Student: The target is a DUF3168 domain-containing protein from Lactobacillales.

Target sequence: MADVLTSIYEAFKANQVIWLHCENRIKYYDYPETGSITQPYIVIDPLDAPMQSDFADQEWLTYTYLIQIDIQSKKRLHTSEIAYEVDKVMDGLGFRQYTGGADQFDSDTGIFRIAHTYRGTLYRQEIIKGEK

Starting minibinder sequence: GMSPKEKRIKQKRQKLGLTQQNLRKLEARVKAEEESDDEEAKKFSKETLAQLQRVVKRMEEEDKKLQ

Structure prediction before any mutation:
């Protein structure tokens, strides 16, 4: 994988519970204004540019990412179930959640939202060119 | 019914609200960790807080430009 967002997307797609609820409604940055809001969806949102980290010989070895995963559905327990599985996937990718999560209900749309912020440090080789 | 532009603005404001809530919870965690002996965890949480604060400030400035 050459891109961290693609790696997250593919890991979500491979998770049976996330796929069952969201299918192809897993988007980067924003959910399209024309997209359905009656079915569950996820937004993978890099809140900041990747930061160079863990320097050796004046070269960086890793990138550090700040990523928010926004989960929305019309059923509170589905949103919670998806969030639980997202936590497991992100942990497996080397990310840590720093909050208990933002949790809101939008009465205008009837949508339950959970958003978690993750920070993770990944080796540069694994992202850009790195397999062996 | 909202127009596509109004839906985009609402989504951006909802994102800001969710991110602000995450910021407040991280602030509380950093404060609670002040008594911890785990210096690596404290440093990591403080660095994350500083980054999230900058992000939220930028989002708030962008929100002021919306109608």
């Amino acid at each position: 994988m050459a891109d961290v967002l693609t790696s997250i997307y593919e890991a979500f797609k491979a998770n049976q519970v996330i796929w069952l609820h969201c299918e192809n409604r897993i988007k980067y940055y924003d959910y399209p204004e024309t997209g359905s809001i009656t079915q569950p969806y996820i937004v993978i949102d890099p809140l900041d540019a990747p930061m160079q980290s863990d320097f050796a010989d004046q070269e960086w070895l890793t990138y550090t990412y700040l990523i928010q995963i926004d989960i929305q559905s019309k059923k509170r327990l589905h949103t919670s179930e998806i969030a639980y599985e997202v936590d497991k996937v992100m942990d497996g990718l080397g990310f840590r959640q720093y909050t208990g999560g933002a949790d809101q209900f939008d009465s205008d749309t009837g949508i339950f939202r959970i958003a978690h912020t993750y920070r993770g440090t990944l080796y540069r080789q694994e992202i850009i060119k790195g397999e062996k | 019914g909202m127009s596509p532009k109004e839906k985009r603005i609402k989504q951006k404001r909802q994102k800001l609200g969710l991110t602000q809530q995450n910021l407040r919870k991280l602030e509380a965690r950093v404060k609670a960790e002040e008594e911890s002996d785990d210096e690596e965890a404290k440093k990591f949480s403080k660095e994350t807080l500083a980054q999230l604060q900058r992000v939220v400030k930028r989002m708030e400035e962008e929100d002021k430009k919306l109608q």

Every structure and outcome here is a computed prediction, not a laboratory measurement.

The binder's V55, in helix 2, rests against the target's L47 and D48. What is your best estimate: does V55N strengthen, weaken or preserve binding?

Tutor: It weakens binding, by this estimate. The variant cannot be placed reliably on the target, so its contacts are unknown. Polar asparagine may be a poor replacement for valine beside the hydrophobic L47. The starting design stays.

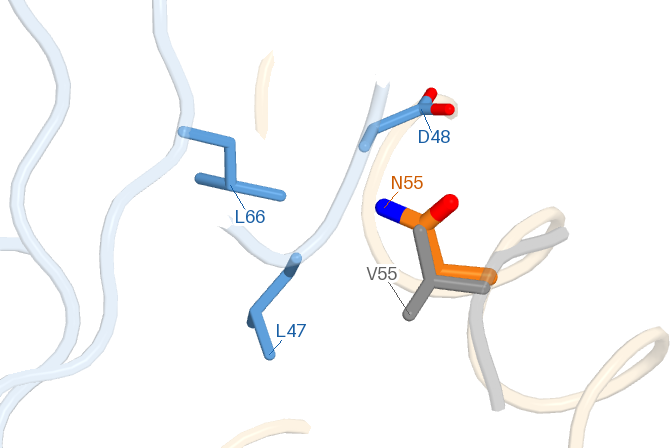
V55N near target L47, D48 and L66, with the old side chain gray, the new one orange and target residues blue. Throughout, dashed lines are the polar contacts of just the one model drawn; the text follows the consensus of the predictions, so the two can differ.

Student: In helix 1, the binder's L18 nestles among target A102, Q104, R113 and A115. Is L18K predicted to sacrifice binding strength?

Tutor: Yes, predicted strength drops, so leucine stays. Again there is no trustworthy arrangement to inspect. Lysine would bring a positive charge close to R113 and the nonpolar alanines, which is probably unfavorable.

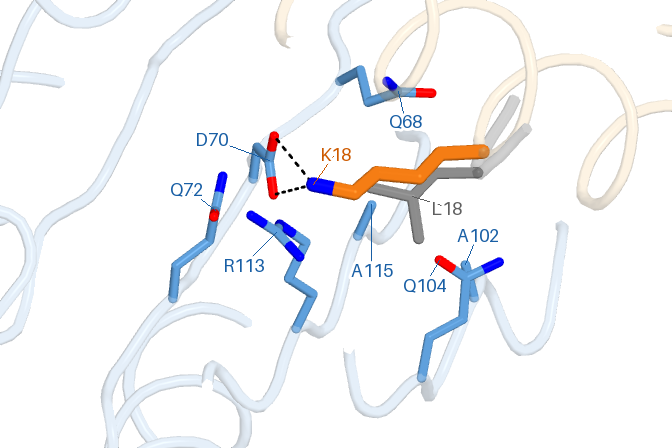
L18K with target residues including A102, Q104, R113 and A115.

Student: The binder's Q11 only grazes target Y31 and P32. Would Q11E tighten or loosen the modelled grip?

Tutor: Tighten it greatly, in the prediction. E11 forms a salt bridge with target R113, which seems to outweigh lying near the negative D70. Binder Q14 also gains packing against target Q104, and binder L18 against D103. This becomes the best design so far, and Q11E carries forward.

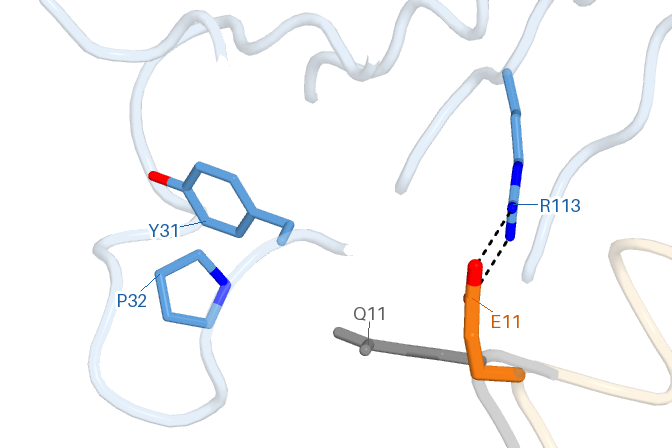
Q11E with target Y31, P32 and R113.

Student: The binder's N22 hydrogen-bonds to target Q68, T99 and T117 and to the backbone of A102 and A115, while also leaning on T99. Is N22V expected to be a gain-of-affinity substitution?

Tutor: No, it reduces predicted affinity and is dropped. Valine keeps only the packing against T99. Its side chain cannot donate or accept hydrogen bonds, so the likely cost is the network formed by asparagine's amide.

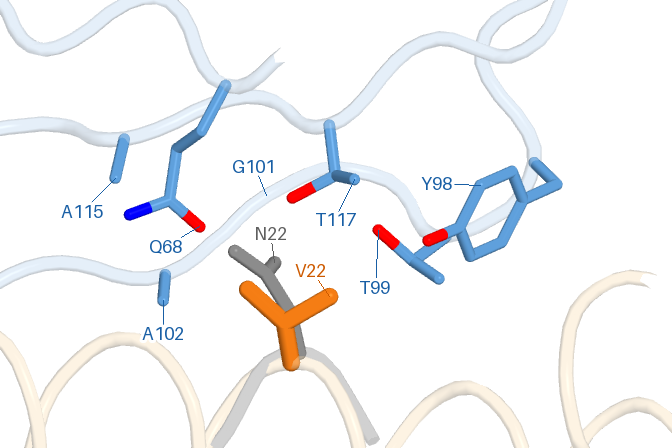
N22V with target residues including Q68, T99, A102, A115 and T117.

Student: Next door, the binder's Q21 lies against target A102 and hydrogen-bonds to the backbone of D103. Would you estimate that Q21E strengthens, weakens or preserves binding?

Tutor: It weakens binding sharply, by this estimate. E21 still touches A102 but bonds to Q104 in place of the D103 backbone. The packing recently gained by binder Q14 and L18 disappears, although binder T48 picks up target Y98. Glutamate lacks glutamine's hydrogen-bond donor and brings negative charge toward the acidic D103, either of which could hurt. Q21 stays.

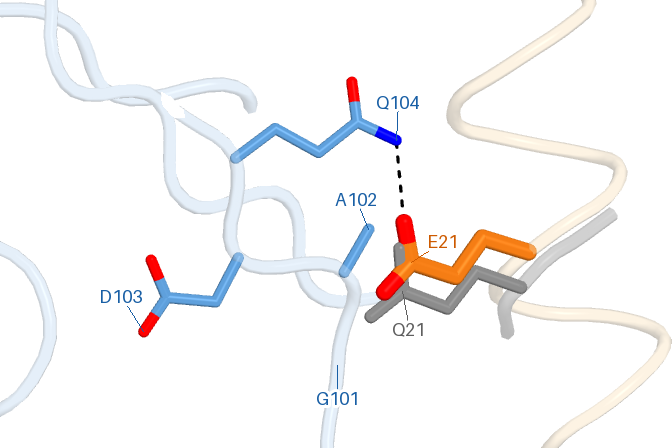
Q21E with target G101, A102, D103 and Q104.

Student: In the best design so far, L18 contacts target A102, D103, R113 and A115. Does L18F give up predicted binding strength?

Tutor: Yes, the predicted loss is large. F18 contacts A102, Q104, R113 and A115, and binder T48 and L52 gain contact with target Y98. However, binder Q14 loses its packing against Q104, and Q21 its bond to the D103 backbone. The bulky ring may unsettle its neighbors. Taken with L18K, this suggests a site suited to a moderately sized nonpolar side chain, and leucine remains.

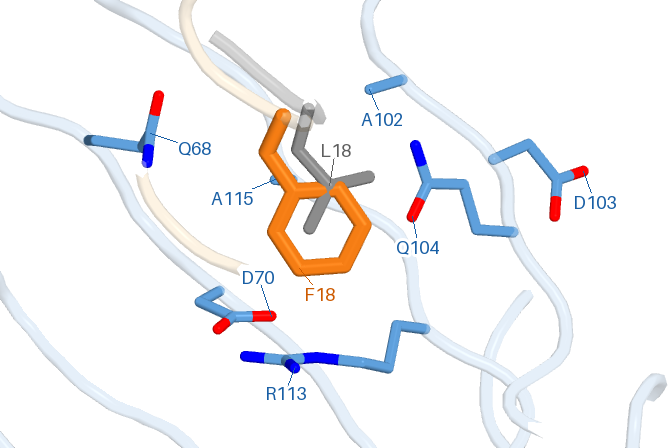
L18F with target residues including A102, D103, Q104, R113 and A115.

Student: The binder's K10 makes salt bridges with target D106 and D108. Would you expect K10N to tighten or loosen the grip?

Tutor: Loosen it, according to the prediction, so lysine is kept. N10 has no lasting contact with the target, though binder T48 gains Y98. A short, neutral side chain presumably lacks both the reach and the charge for this acidic patch.

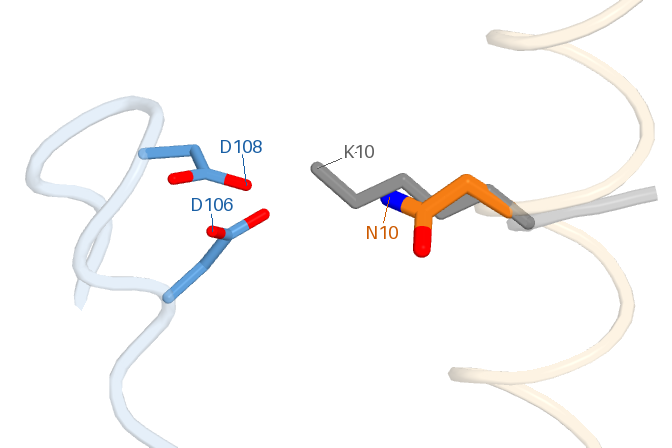
K10N with target D106 and D108.

Student: The binder's R29 just brushes target Q97 and Y98 in the best design so far. Does R29V bring a predicted gain in affinity?

Tutor: No, computed affinity is about the same. V29 only skims Y98 and T99, while binder N22 gains packing against target G101, and T48 against Y98. Arginine apparently contributes little here, but with no clear improvement the substitution is not adopted.

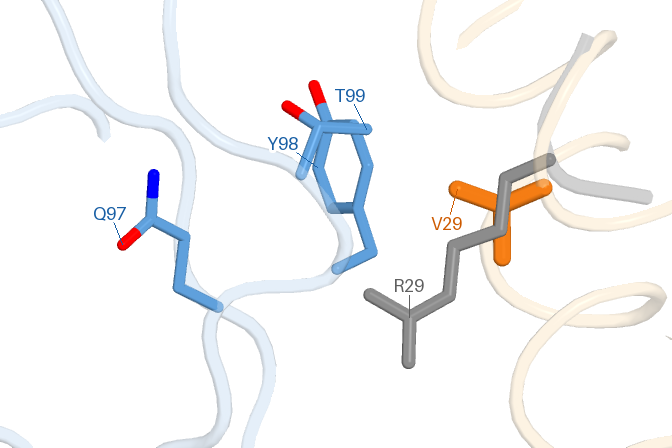
R29V with target Q97, Y98 and T99.

Student: The binder's Q14 rests on target Q104 and hydrogen-bonds to D106 and R113. What is your estimate for Q14S: stronger, weaker or preserved binding?

Tutor: Weaker, by this estimate. Serine hydrogen-bonds to Q104 and R113, but the bond to D106 and the packing against Q104 are gone. It is probably too short to span the same partners, so glutamine stays.

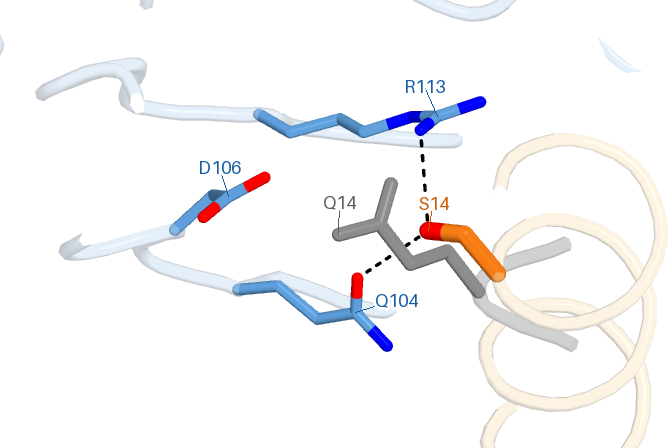
Q14S with target Q104, D106 and R113.

Student: Q14F puts an aromatic ring in place of that same glutamine, among target Q104, D106 and R113. Is binding strength expected to suffer?

Tutor: Yes, predicted strength is sacrificed, and the variant is set aside. F14 lies against Q104 and R113 but cannot make glutamine's hydrogen bonds. Binder L18 loses contact with target D103 and R113, and Q21 with A102, while T48 and L52 gain Y98. Nonpolar bulk seems a poor trade for polar bonds here.

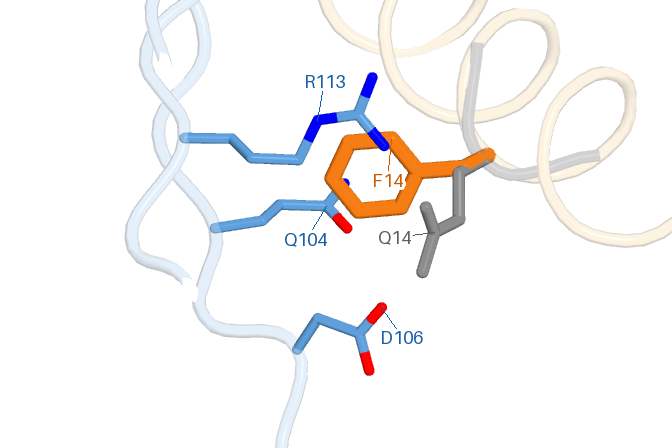
Q14F with target Q104, D106 and R113.

Student: In helix 2, the binder's R58 forms a salt bridge with target D48 and a hydrogen bond to the backbone of L47. Would R58E tighten or loosen the predicted grip?

Tutor: Neither, likely: the prediction is about the same. E58 makes no stable target contact, and binder K15 loses its bond to the backbone of target Y29. The contacts don't explain why this costs so little, and they show that a modelled salt bridge need not be essential. The best design so far keeps R58.

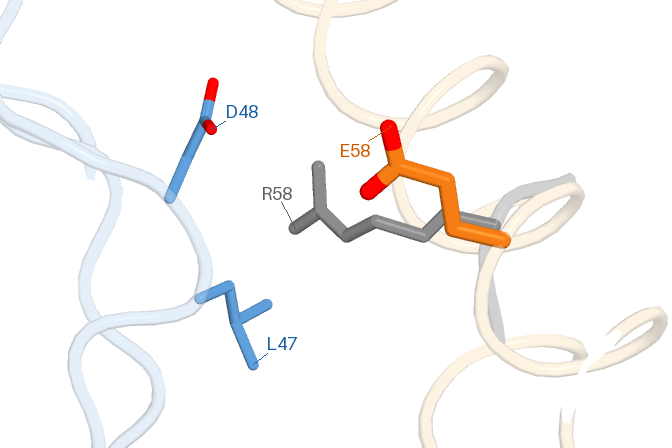
R58E with target L47 and D48.

Student: The binder's L26 makes only glancing contact with target Y98 and T99. Is L26R a gain-of-affinity substitution in the prediction?

Tutor: No, it lowers predicted affinity, so leucine stays. R26 does settle against Y98, so the contacts offer no clear explanation. Fuller contact at one position does not guarantee a better design.

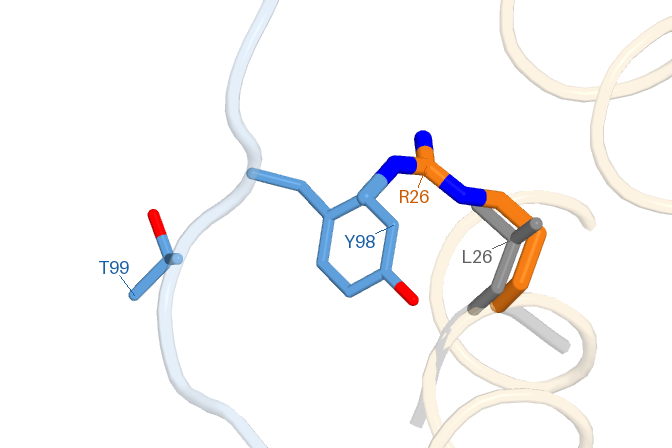
L26R with target Y98 and T99.

Student: Back at the binder's Q14, with its packing against target Q104 and bonds to D106 and R113, do you estimate that Q14H strengthens, weakens or preserves binding?

Tutor: It weakens binding greatly, by this estimate, and Q14 is retained. Histidine keeps a bond to R113 and touches D106 without hydrogen-bonding to it. It no longer rests on Q104, and binder L18 loses D103 while T48 gains Y98. Serine, phenylalanine and histidine all lose the D106 hydrogen bond, a plausible shared cause, though that doesn't explain why histidine fares worst.

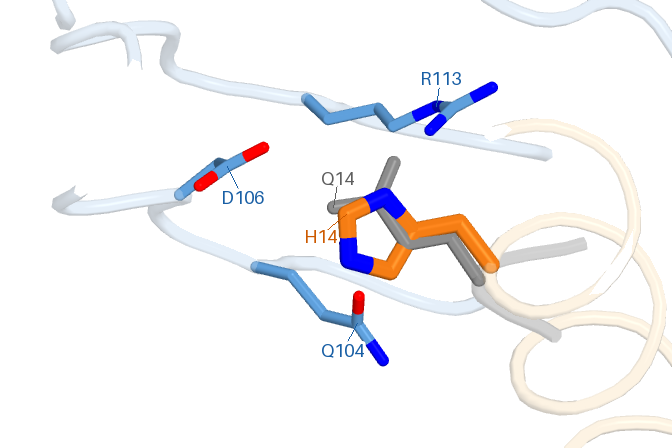
Q14H with target Q104, D106 and R113.

Student: The binder's T19 hydrogen-bonds to target Q68. Does T19N sacrifice modelled binding strength?

Tutor: Yes, modelled strength falls, so threonine stays. N19 still bonds to Q68, but binder K15 changes partners. It gives up target D30 and the Y29 backbone for Q68 and D70, ending up near the positive R113. Binder Q14 also loses its packing against Q104. The cost may lie in this rearrangement of the neighbors.

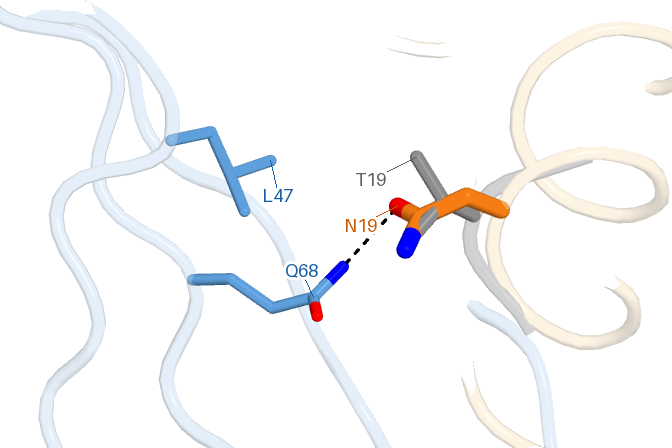
T19N with target L47 and Q68.

Student: The binder's R54 scarcely reaches target M51. Would R54A be expected to tighten or loosen the grip?

Tutor: Probably neither, as predicted binding hardly moves. A54 has no persistent target contact, and arginine seems to have had little to lose. The best design so far is unchanged.

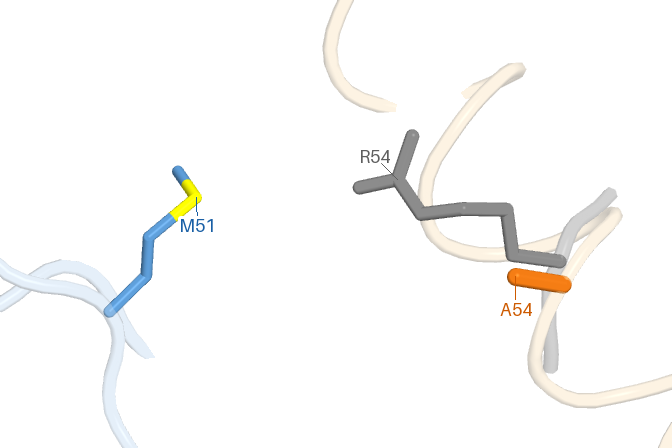
R54A with target M51.

Student: The binder's F44, in helix 2, lies against target R96, Y98 and R119. Is F44L predicted to gain affinity?

Tutor: Yes, predicted affinity improves, and this becomes the best design so far. L44 contacts only Y98, and binder T48 gains packing against that ring too. The smaller side chain may let helix 2 sit more comfortably there. That is tentative, since the T48 contact also appears in several variants that fare worse.

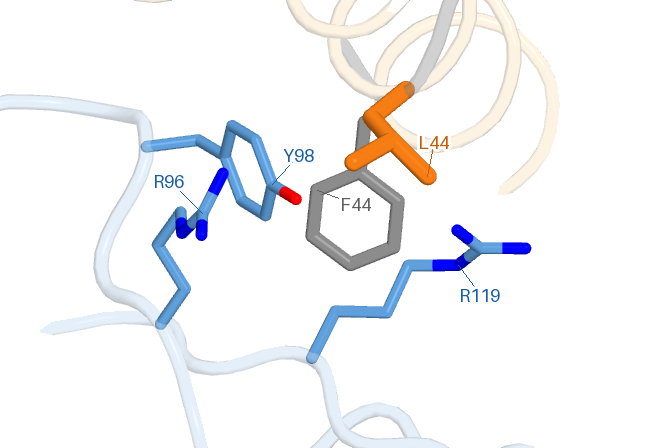
F44L with target R96, Y98 and R119.

Student: Which design is best overall?

Tutor: The one carrying Q11E and F44L. It is predicted to bind far better than the starting design, and its interface is modelled with confidence.

Final sequence: GMSPKEKRIKEKRQKLGLTQQNLRKLEARVKAEEESDDEEAKKLSKETLAQLQRVVKRMEEEDKKLQ

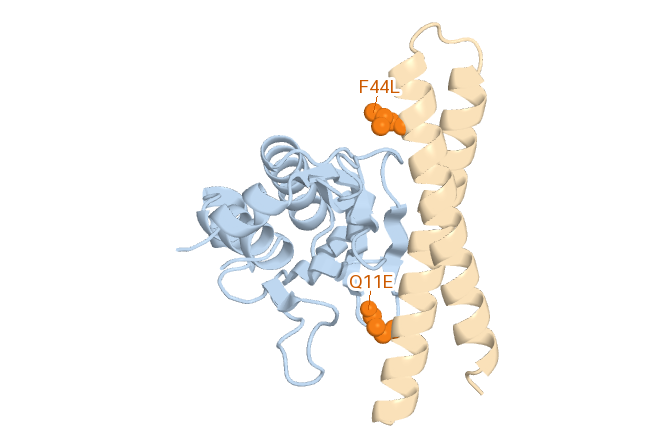
The whole final complex, with the target pale blue, the binder pale orange and the substituted side chains E11 and L44 as orange spheres.

Student: What does this target want from a binder?

Tutor: The predictions favor an interface carried mainly by helix 1, with charges matched to their surroundings. Binder position 10 suits a positive side chain facing target D106 and D108, and position 11 a glutamate facing R113. K15 pairs with target D30 and D45, though no variant tests it directly.

They also favor particular polar side chains: Q14 to span target D106 and R113, T19 beside Q68, Q21 for the D103 backbone, and N22 for the network around Q68, T99 and T117. Among these, binder position 18 does best with leucine, against target A102 and A115.

Elsewhere, modest nonpolar side chains are preferred, with binder L26 and L44 near target Y98 and V55 against L47. Binder positions 29, 54 and 58 tolerate the substitutions tried, without clear gain.

The predictions argue against positive charge or an aromatic ring at 18, negative charge at 21, arginine at 26, asparagine at 10, 19 or 55, and replacing the amides at 14 and 22. Above all, they favor judging each substitution by its neighbors: glutamine to glutamate gives a large predicted gain beside the target's R113 and a large predicted loss beside its D103.